The binder covers a largely nonpolar surface on a methyltransferase type 11 domain-containing protein from rosids. This surface combines a helical face, an exposed strand edge and a neighboring helix rich in aromatic residues.

Target sequence: MAGLFDKQADLYLDARPNYPAEWFSKLANLTDHHALAWDAATGNGQAALAVADHYERVIATDLSESQLKLATPHPKIDYRHIPSSMTDDELVELIGGENSVDLITVAQAVHWFDLPKFYAIAKRVLRKPG

Starting minibinder: SRRERKRRLLLELVDDVAEFFRRRLRLIRRRLGDGDDAAFEFFAVFAVLFNFDDDDDNAFNLRAHMDDGEVEIDVDDDFDR

Predicted starting complex, target first:
Amino acid sequence: MAGLFDKQADLYLDARPNYPAEWFSKLANLTDHHALAWDAATGNGQAALAVADHYERVIATDLSESQLKLATPHPKIDYRHIPSSMTDDELVELIGGENSVDLITVAQAVHWFDLPKFYAIAKRVLRKPG
Amino acid sequence: SRRERKRRLLLELVDDVAEFFRRRLRLIRRRLGDGDDAAFEFFAVFAVLFNFDDDDDNAFNLRAHMDDGEVEIDVDDDFDR
């Protein structure tokens, strides 16, 4: 019976795939630099691990400390909890500062975001072309 | 050109992501029935952002999601969405 009441959990597990490694190699070929990637709402770090194969450092952030506790440690991945009280300026500095990030990934979490805030932060941290 | 090659690669990635999520939706519907698409919609999101060309305003947002029972991939450079 748990499966019937937990349909959402079942679908979450089924819809939470191991993304093909090929996607991340293609993403790496789309960015000019490979110094820093930001995996926003990283959860247990599944996507961050794949990104780390192609970028020198990954900053992997989440609002949920319990999800971060499940994350696999990796020498290239810096896992950070983001308290809801963190200011935009503090968050930009936590990620890597203005004009520092080569790629941002979000896996399975965009519906949960304050999208205007997320895009404002993204615009500040993304490395400008050039 | 390098820009043309990157654009073709981006479109190839868009197709790969779309096929991946469409296949998963088919598997979920087979398992749980057509009426449960909303639960898949809830969890089937993948987004990436990066600066694609020389214009500072052109960080591309590739986003996979459900719309009206179909997997949809949006690619846009507007942060106001």

The binder's first helix lies along target Trp23, Leu27 and Leu30, while its first strand pairs with the target strand from Ile104 to Gln108. All structures and effects here come from computation, not from an assay. Each mutant is made from the incumbent, the best design so far, and is compared with it.

## Mutant 1: L32Y/D53N

L32Y/D53N against the target: no predicted effect. In the first helix, Tyr32 keeps the leucine's contact with target Leu11, reaches Lys7 and Asp10, and hydrogen bonds to Asp14. On the strand, Asn53 sits closer to target Pro129. The added contacts bring no evident gain, and the starting design remains the incumbent.

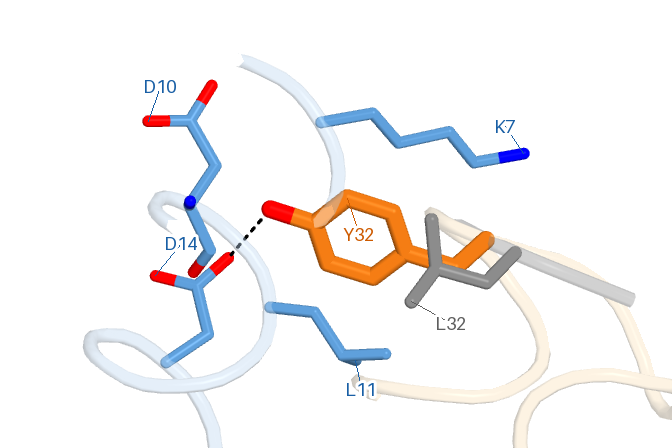
L32Y beside target Lys7, Asp10, Leu11 and Asp14, with the old side chain gray, the new one orange and target residues blue. The close-ups each come from a single predicted structure, whose polar contacts are dashed; the discussion ignores those that don't recur across predictions.

## Mutant 2: A39V

A39V leaves the binder's predicted hold on the target as it was. This second-helix position trades target Leu11 for Tyr12, apparently an even exchange of nonpolar contact.

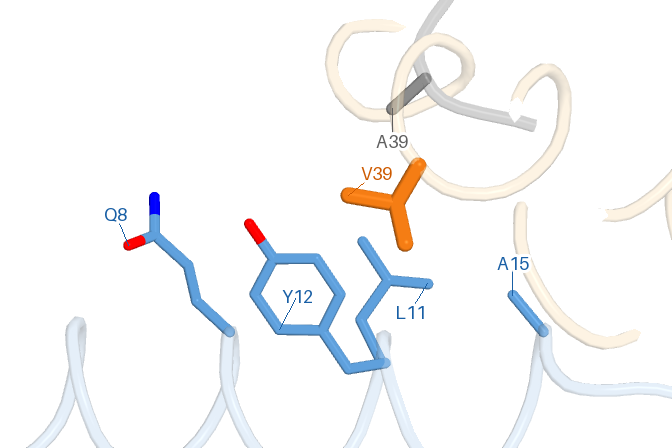
A39V with target Gln8, Leu11, Tyr12 and Ala15.

## Mutant 3: I28L

The I28L form is predicted to grip the target about as tightly as the incumbent. Binder Ile28, in the first helix, rests against target Leu11, whereas leucine finds no lasting partner. That contact seems dispensable.

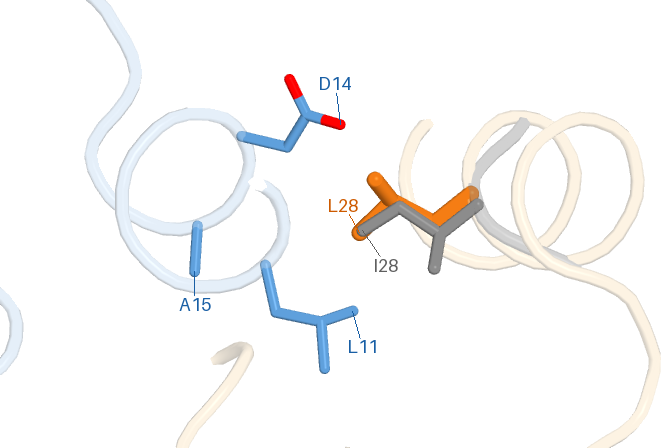
I28L with target Leu11, Asp14 and Ala15.

## Mutant 4: L10N/D53S

L10N/D53S against the target: predicted to be unfavorable. Binder Leu10 lies against target Leu30, which asparagine only grazes. Ser53 gains hydrogen bonds to target Asp32 and Gly130. Lost nonpolar contact on the first helix may outweigh these bonds, but neither substitution is tested alone.

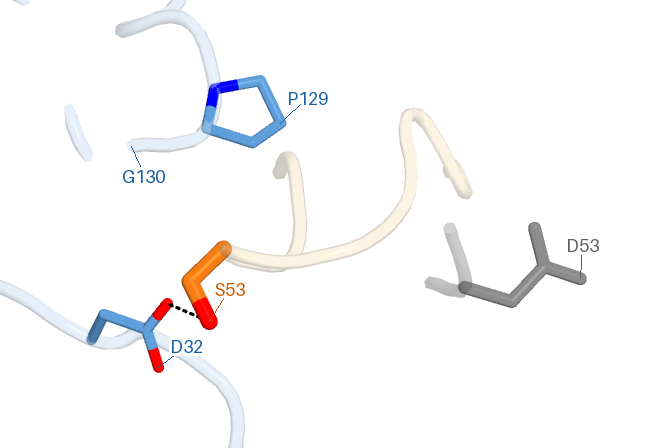
D53S with target Asp32, Pro129 and Gly130, the old binder superposed on the new pose.

## Mutant 5: F46N

F46N loosens the predicted hold on the target. On the first strand, binder Phe46 nestles against target Tyr19, Trp23 and Ala107. Asparagine instead hydrogen bonds to Tyr19 and the Gln108 backbone. In this arrangement, a small amide is probably a poor replacement for a ring among aromatic neighbors.

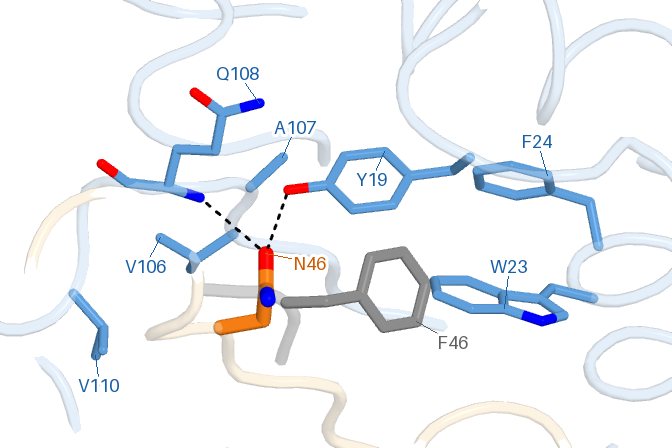
F46N with target residues including Tyr19, Trp23, Ala107 and Gln108.

## Mutant 6: N51I/D53N

The N51I/D53N form is predicted to grip the target more tightly, and it becomes the incumbent. The binder's strand slides along the target by two residues. Ile51 takes over backbone pairing with target Ile104 from binder Leu49 and lies against target Phe118, Tyr119 and Leu126. Asn53 inherits the hydrogen bond that Asn51 made to the target's Arg127 backbone.

The new register offers a nonpolar side chain to a greasy patch while preserving the polar bond, which plausibly explains the gain. D53N also appears in mutant 1 without benefit, but N51I is never tested alone, so the credit belongs to the pair.

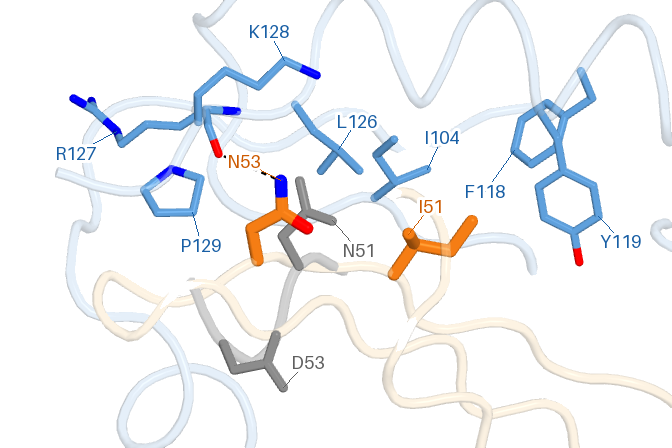
N51I/D53N with target residues including Ile104, Phe118, Tyr119, Leu126 and Arg127, the old binder superposed on the new pose.

## Mutant 7: L10M/D80Q

L10M/D80Q against the target: no predicted effect. Met10 preserves the contact with target Leu30, as suits another nonpolar residue. Near the binder's C-terminus, Gln80 exchanges a salt bridge with target Lys128 for contact with Leu126 and a hydrogen bond to the Lys123 backbone.

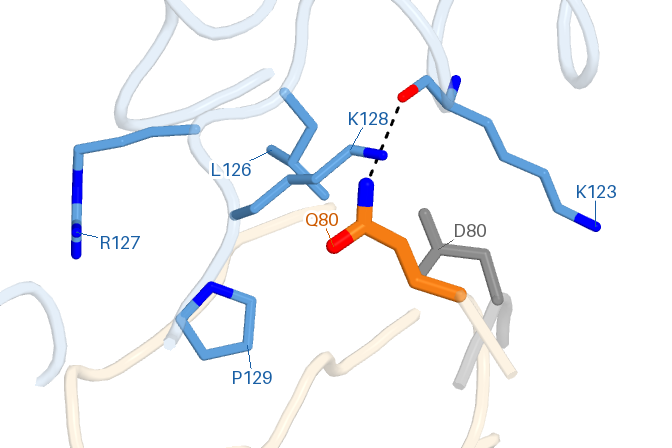
D80Q with target residues including Lys123, Leu126 and Lys128.

## Mutant 8: A39V

A39V, now on the N51I/D53N background, leaves the predicted hold unchanged. In this pose neither alanine nor valine keeps in touch with the target, so the extra bulk has little to act on.

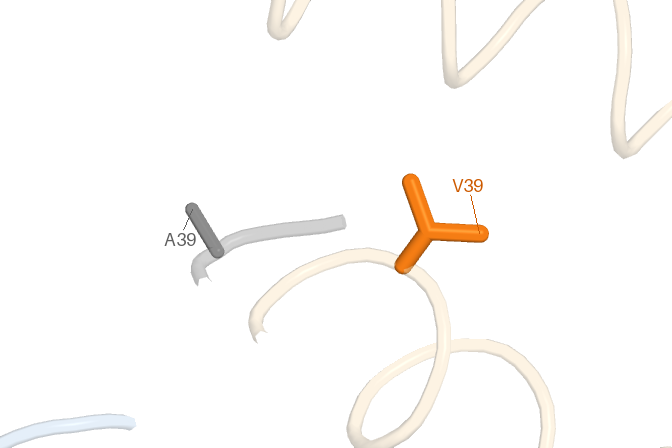
A39V, the old binder superposed on the new pose, with no target residue near enough to draw.

## Mutant 9: R2K

The R2K form is expected to grip the target just as tightly. At the start of the first helix, lysine retains the positive charge and the salt bridge that arginine makes with target Asp32.

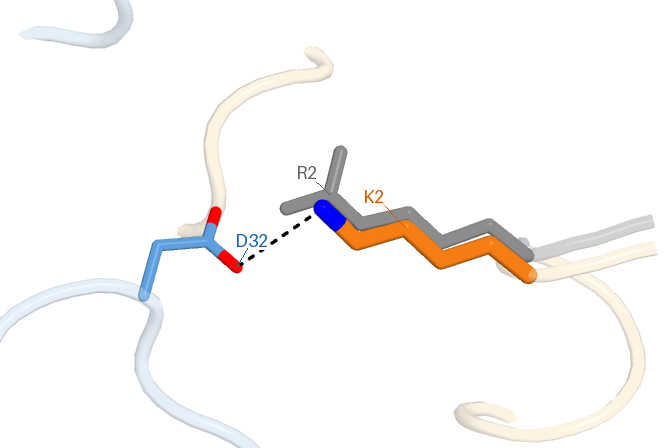
R2K with target Asp32.

## Mutant 10: V45A/L49E

V45A/L49E against the target: predicted to be favorable, and both substitutions are carried forward. In the loop before the strand, Ala45 only brushes target His111, which valine rested against. Glu49 keeps the backbone pairing with target Val106 but gives up the leucine's contacts with Val110 and Phe118. It reaches target Tyr119 and hydrogen bonds to it, while binder Asn61 loses its own bond to that residue.

A carboxylate is a good partner for a tyrosine hydroxyl and may account for the gain, though the smaller residue at position 45 could also contribute.

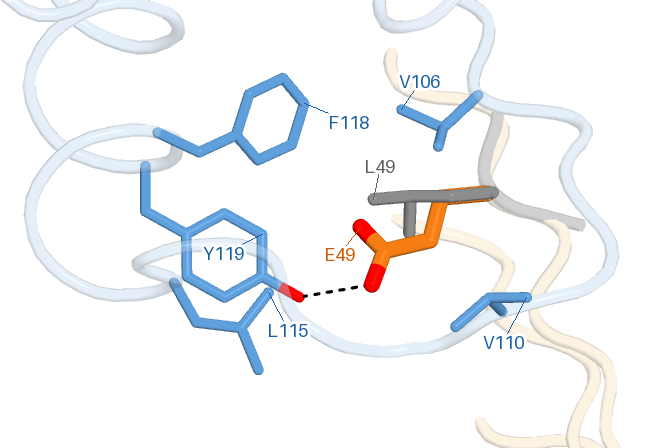
L49E with target residues including Val106, Val110, Phe118 and Tyr119.

## Mutant 11: F46Q

F46Q leaves the modelled hold on the target where it was. Since the strand slid, binder Phe46 has left its aromatic neighbors and offers only a backbone hydrogen bond to target His111. Glutamine makes no persistent contact. The move probably explains why an amide is tolerated here now but costly in mutant 5.

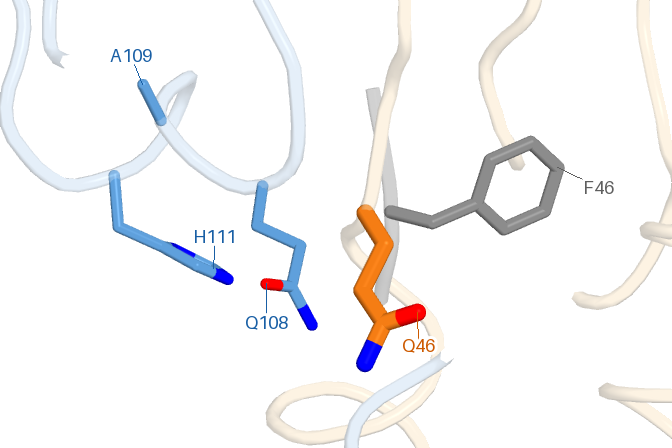
F46Q with target Gln108, Ala109 and His111.

## Mutant 12: L32Y/F46L

The L32Y/F46L form is predicted to grip about as tightly as the incumbent. Tyr32 reaches target Leu11, which the leucine is not engaging, and Leu46 swaps the bond to target His111 for contact with Ala15. As before, extra contact with this target helix brings no evident benefit.

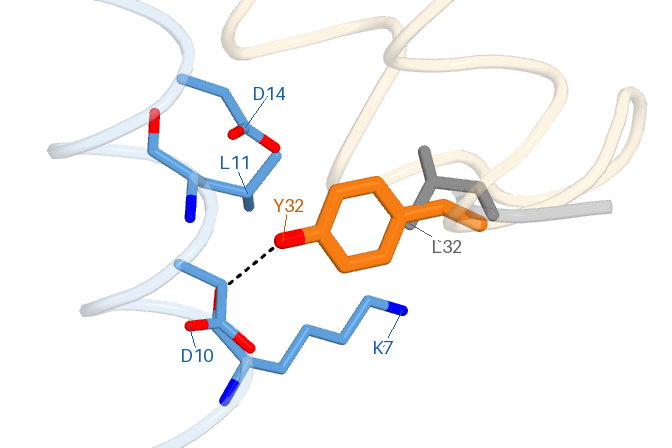
L32Y with target Lys7, Asp10, Leu11 and Asp14.

## Mutant 13: L13E

L13E against the target: predicted to be strongly unfavorable. Binder Leu13, in the first helix, sits against target Trp23, Lys26 and Leu27. Glutamate still meets Trp23 and Leu27, placing a charge on a nonpolar surface where shedding water is likely to be costly. Nearby, binder Leu9 loses target Lys26 and Asn29, and binder Leu10 loses target Leu30.

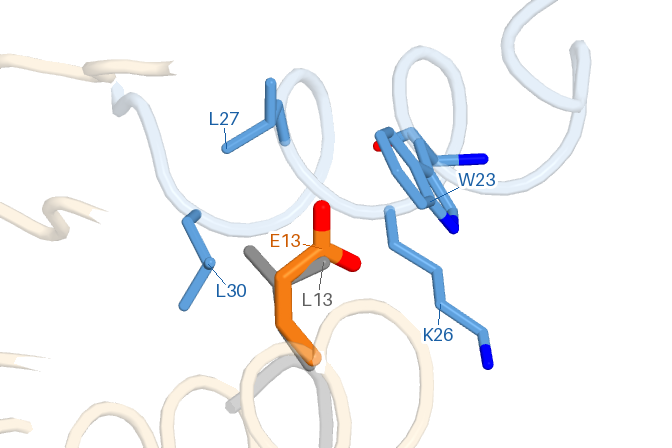
L13E with target Trp23, Lys26, Leu27 and Leu30.

## Mutant 14: L27R/A39V

L27R/A39V leaves the predicted hold as it was. Binder Leu27, in the first helix, stands clear of the target, whereas arginine forms a salt bridge with target Asp14. Val39 again has no partner. The new bridge may be too exposed to water to add much.

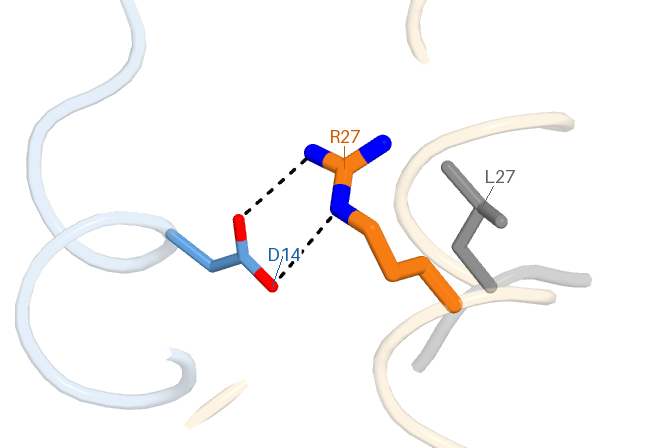
L27R with target Asp14.

## Mutant 15: L13V

The L13V form is computed to grip the target just as tightly. The shorter valine keeps contact with target Lys26 but no longer reaches Trp23 or Leu27. Set beside L13E, this suggests that position 13 tolerates lost bulk far better than a negative charge.

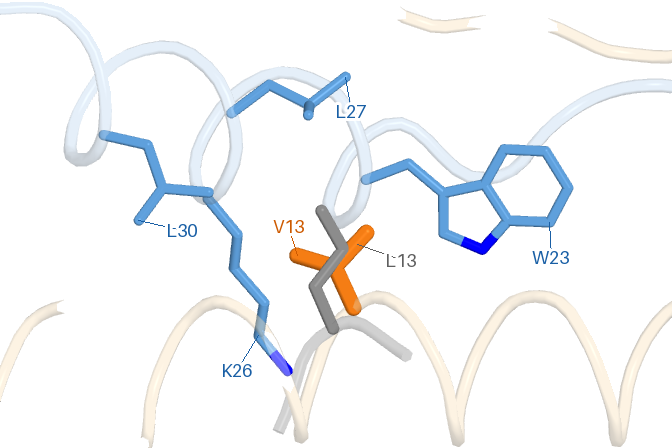
L13V with target Trp23, Lys26, Leu27 and Leu30.

## Mutant 16: V17D/D57N

V17D/D57N against the target: predicted to be strongly unfavorable. Binder Val17 rests on target Trp23, one helical turn beyond Leu13. Aspartate hydrogen bonds to that tryptophan but brings a charge against its ring and Pro20. On the second strand, Asn57 moves closer to target Pro129. By analogy with L13E, Asp17 is the likelier cause, though it is not isolated.

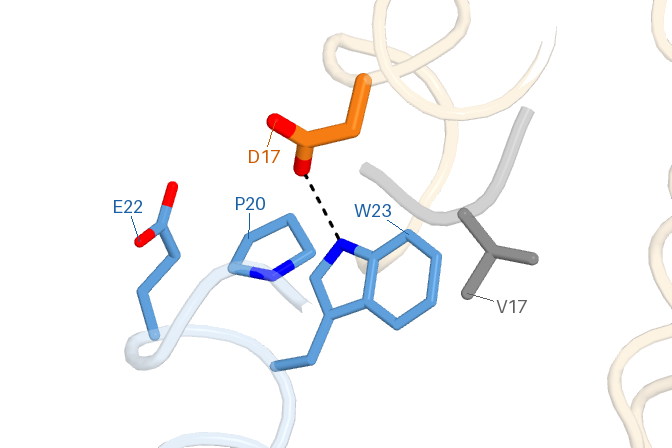
V17D with target Pro20, Glu22 and Trp23, the old binder superposed on the new pose.

## Mutant 17: V14A

V14A tightens the predicted hold on the target and is kept. Neither side chain at this first-helix position engages the target. Elsewhere, binder Lys6 gains a hydrogen bond to the target's Leu30 backbone and binder Arg24 meets target Ala15, while binder Leu9 and Glu12 lose target Lys26. Alanine may stabilize the helix or let it settle differently, but the contacts do not clearly explain the gain.

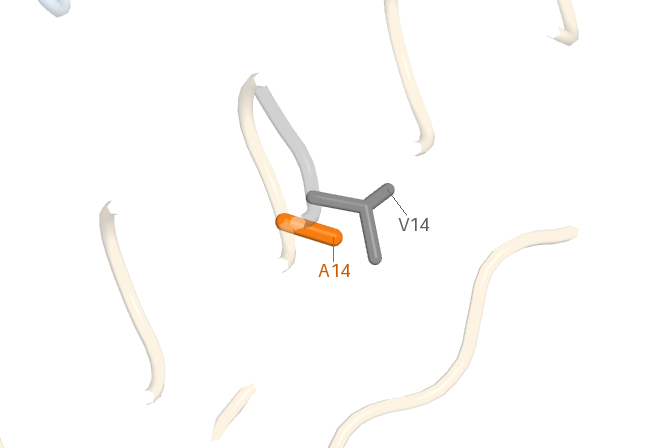
V14A, with no target residue near enough to draw.

## The best design

The best design carries V14A/V45A/L49E/N51I/D53N. It is predicted to bind far better than the starting design, and its interface is modelled with confidence.

Final sequence: SRRERKRRLLLELADDVAEFFRRRLRLIRRRLGDGDDAAFEFFAAFAVEFIFNDDDDNAFNLRAHMDDGEVEIDVDDDFDR

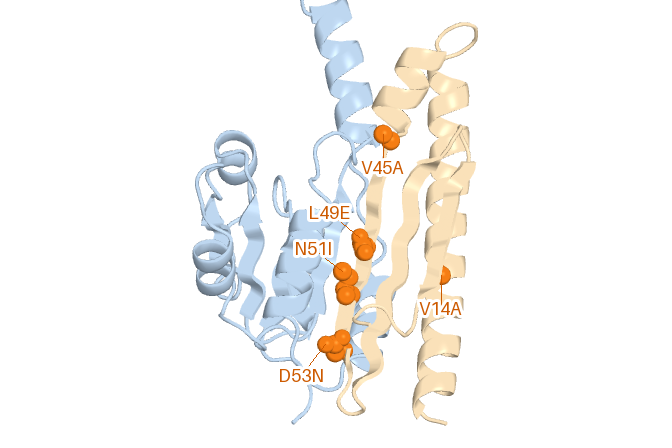
The final complex, with the target pale blue, the binder pale orange and side chains that differ from the start as orange spheres.

## What the target wants

The predictions favor a nonpolar helical face against target Trp23, Leu27 and Leu30. Binder Leu10, Leu13 and Val17 supply it, with Phe20 and Phe21 extending it to target Tyr19. Methionine at position 10 and valine at 13 appear acceptable, and alanine is preferred to valine at 14, away from the contact surface.

They also favor a strand paired through binder positions 47, 49 and 51 with target Gln108, Val106 and Ile104. The preferred combination has a nonpolar residue at 51 against target Phe118 and Tyr119, an amide at 53 for the Arg127 backbone, and glutamate at 49 for Tyr119, accompanied by alanine at 45. Binder Phe50 and Phe52 cover target Leu27 and Leu30 from the strand's other face.

The main thing to avoid is negative charge against target Trp23, since both large predicted losses involve it. Polar replacements are also risky at position 10, and at 46 when the strand register places it among aromatic residues. Added contacts around target Leu11 and Asp14 bring little predicted benefit.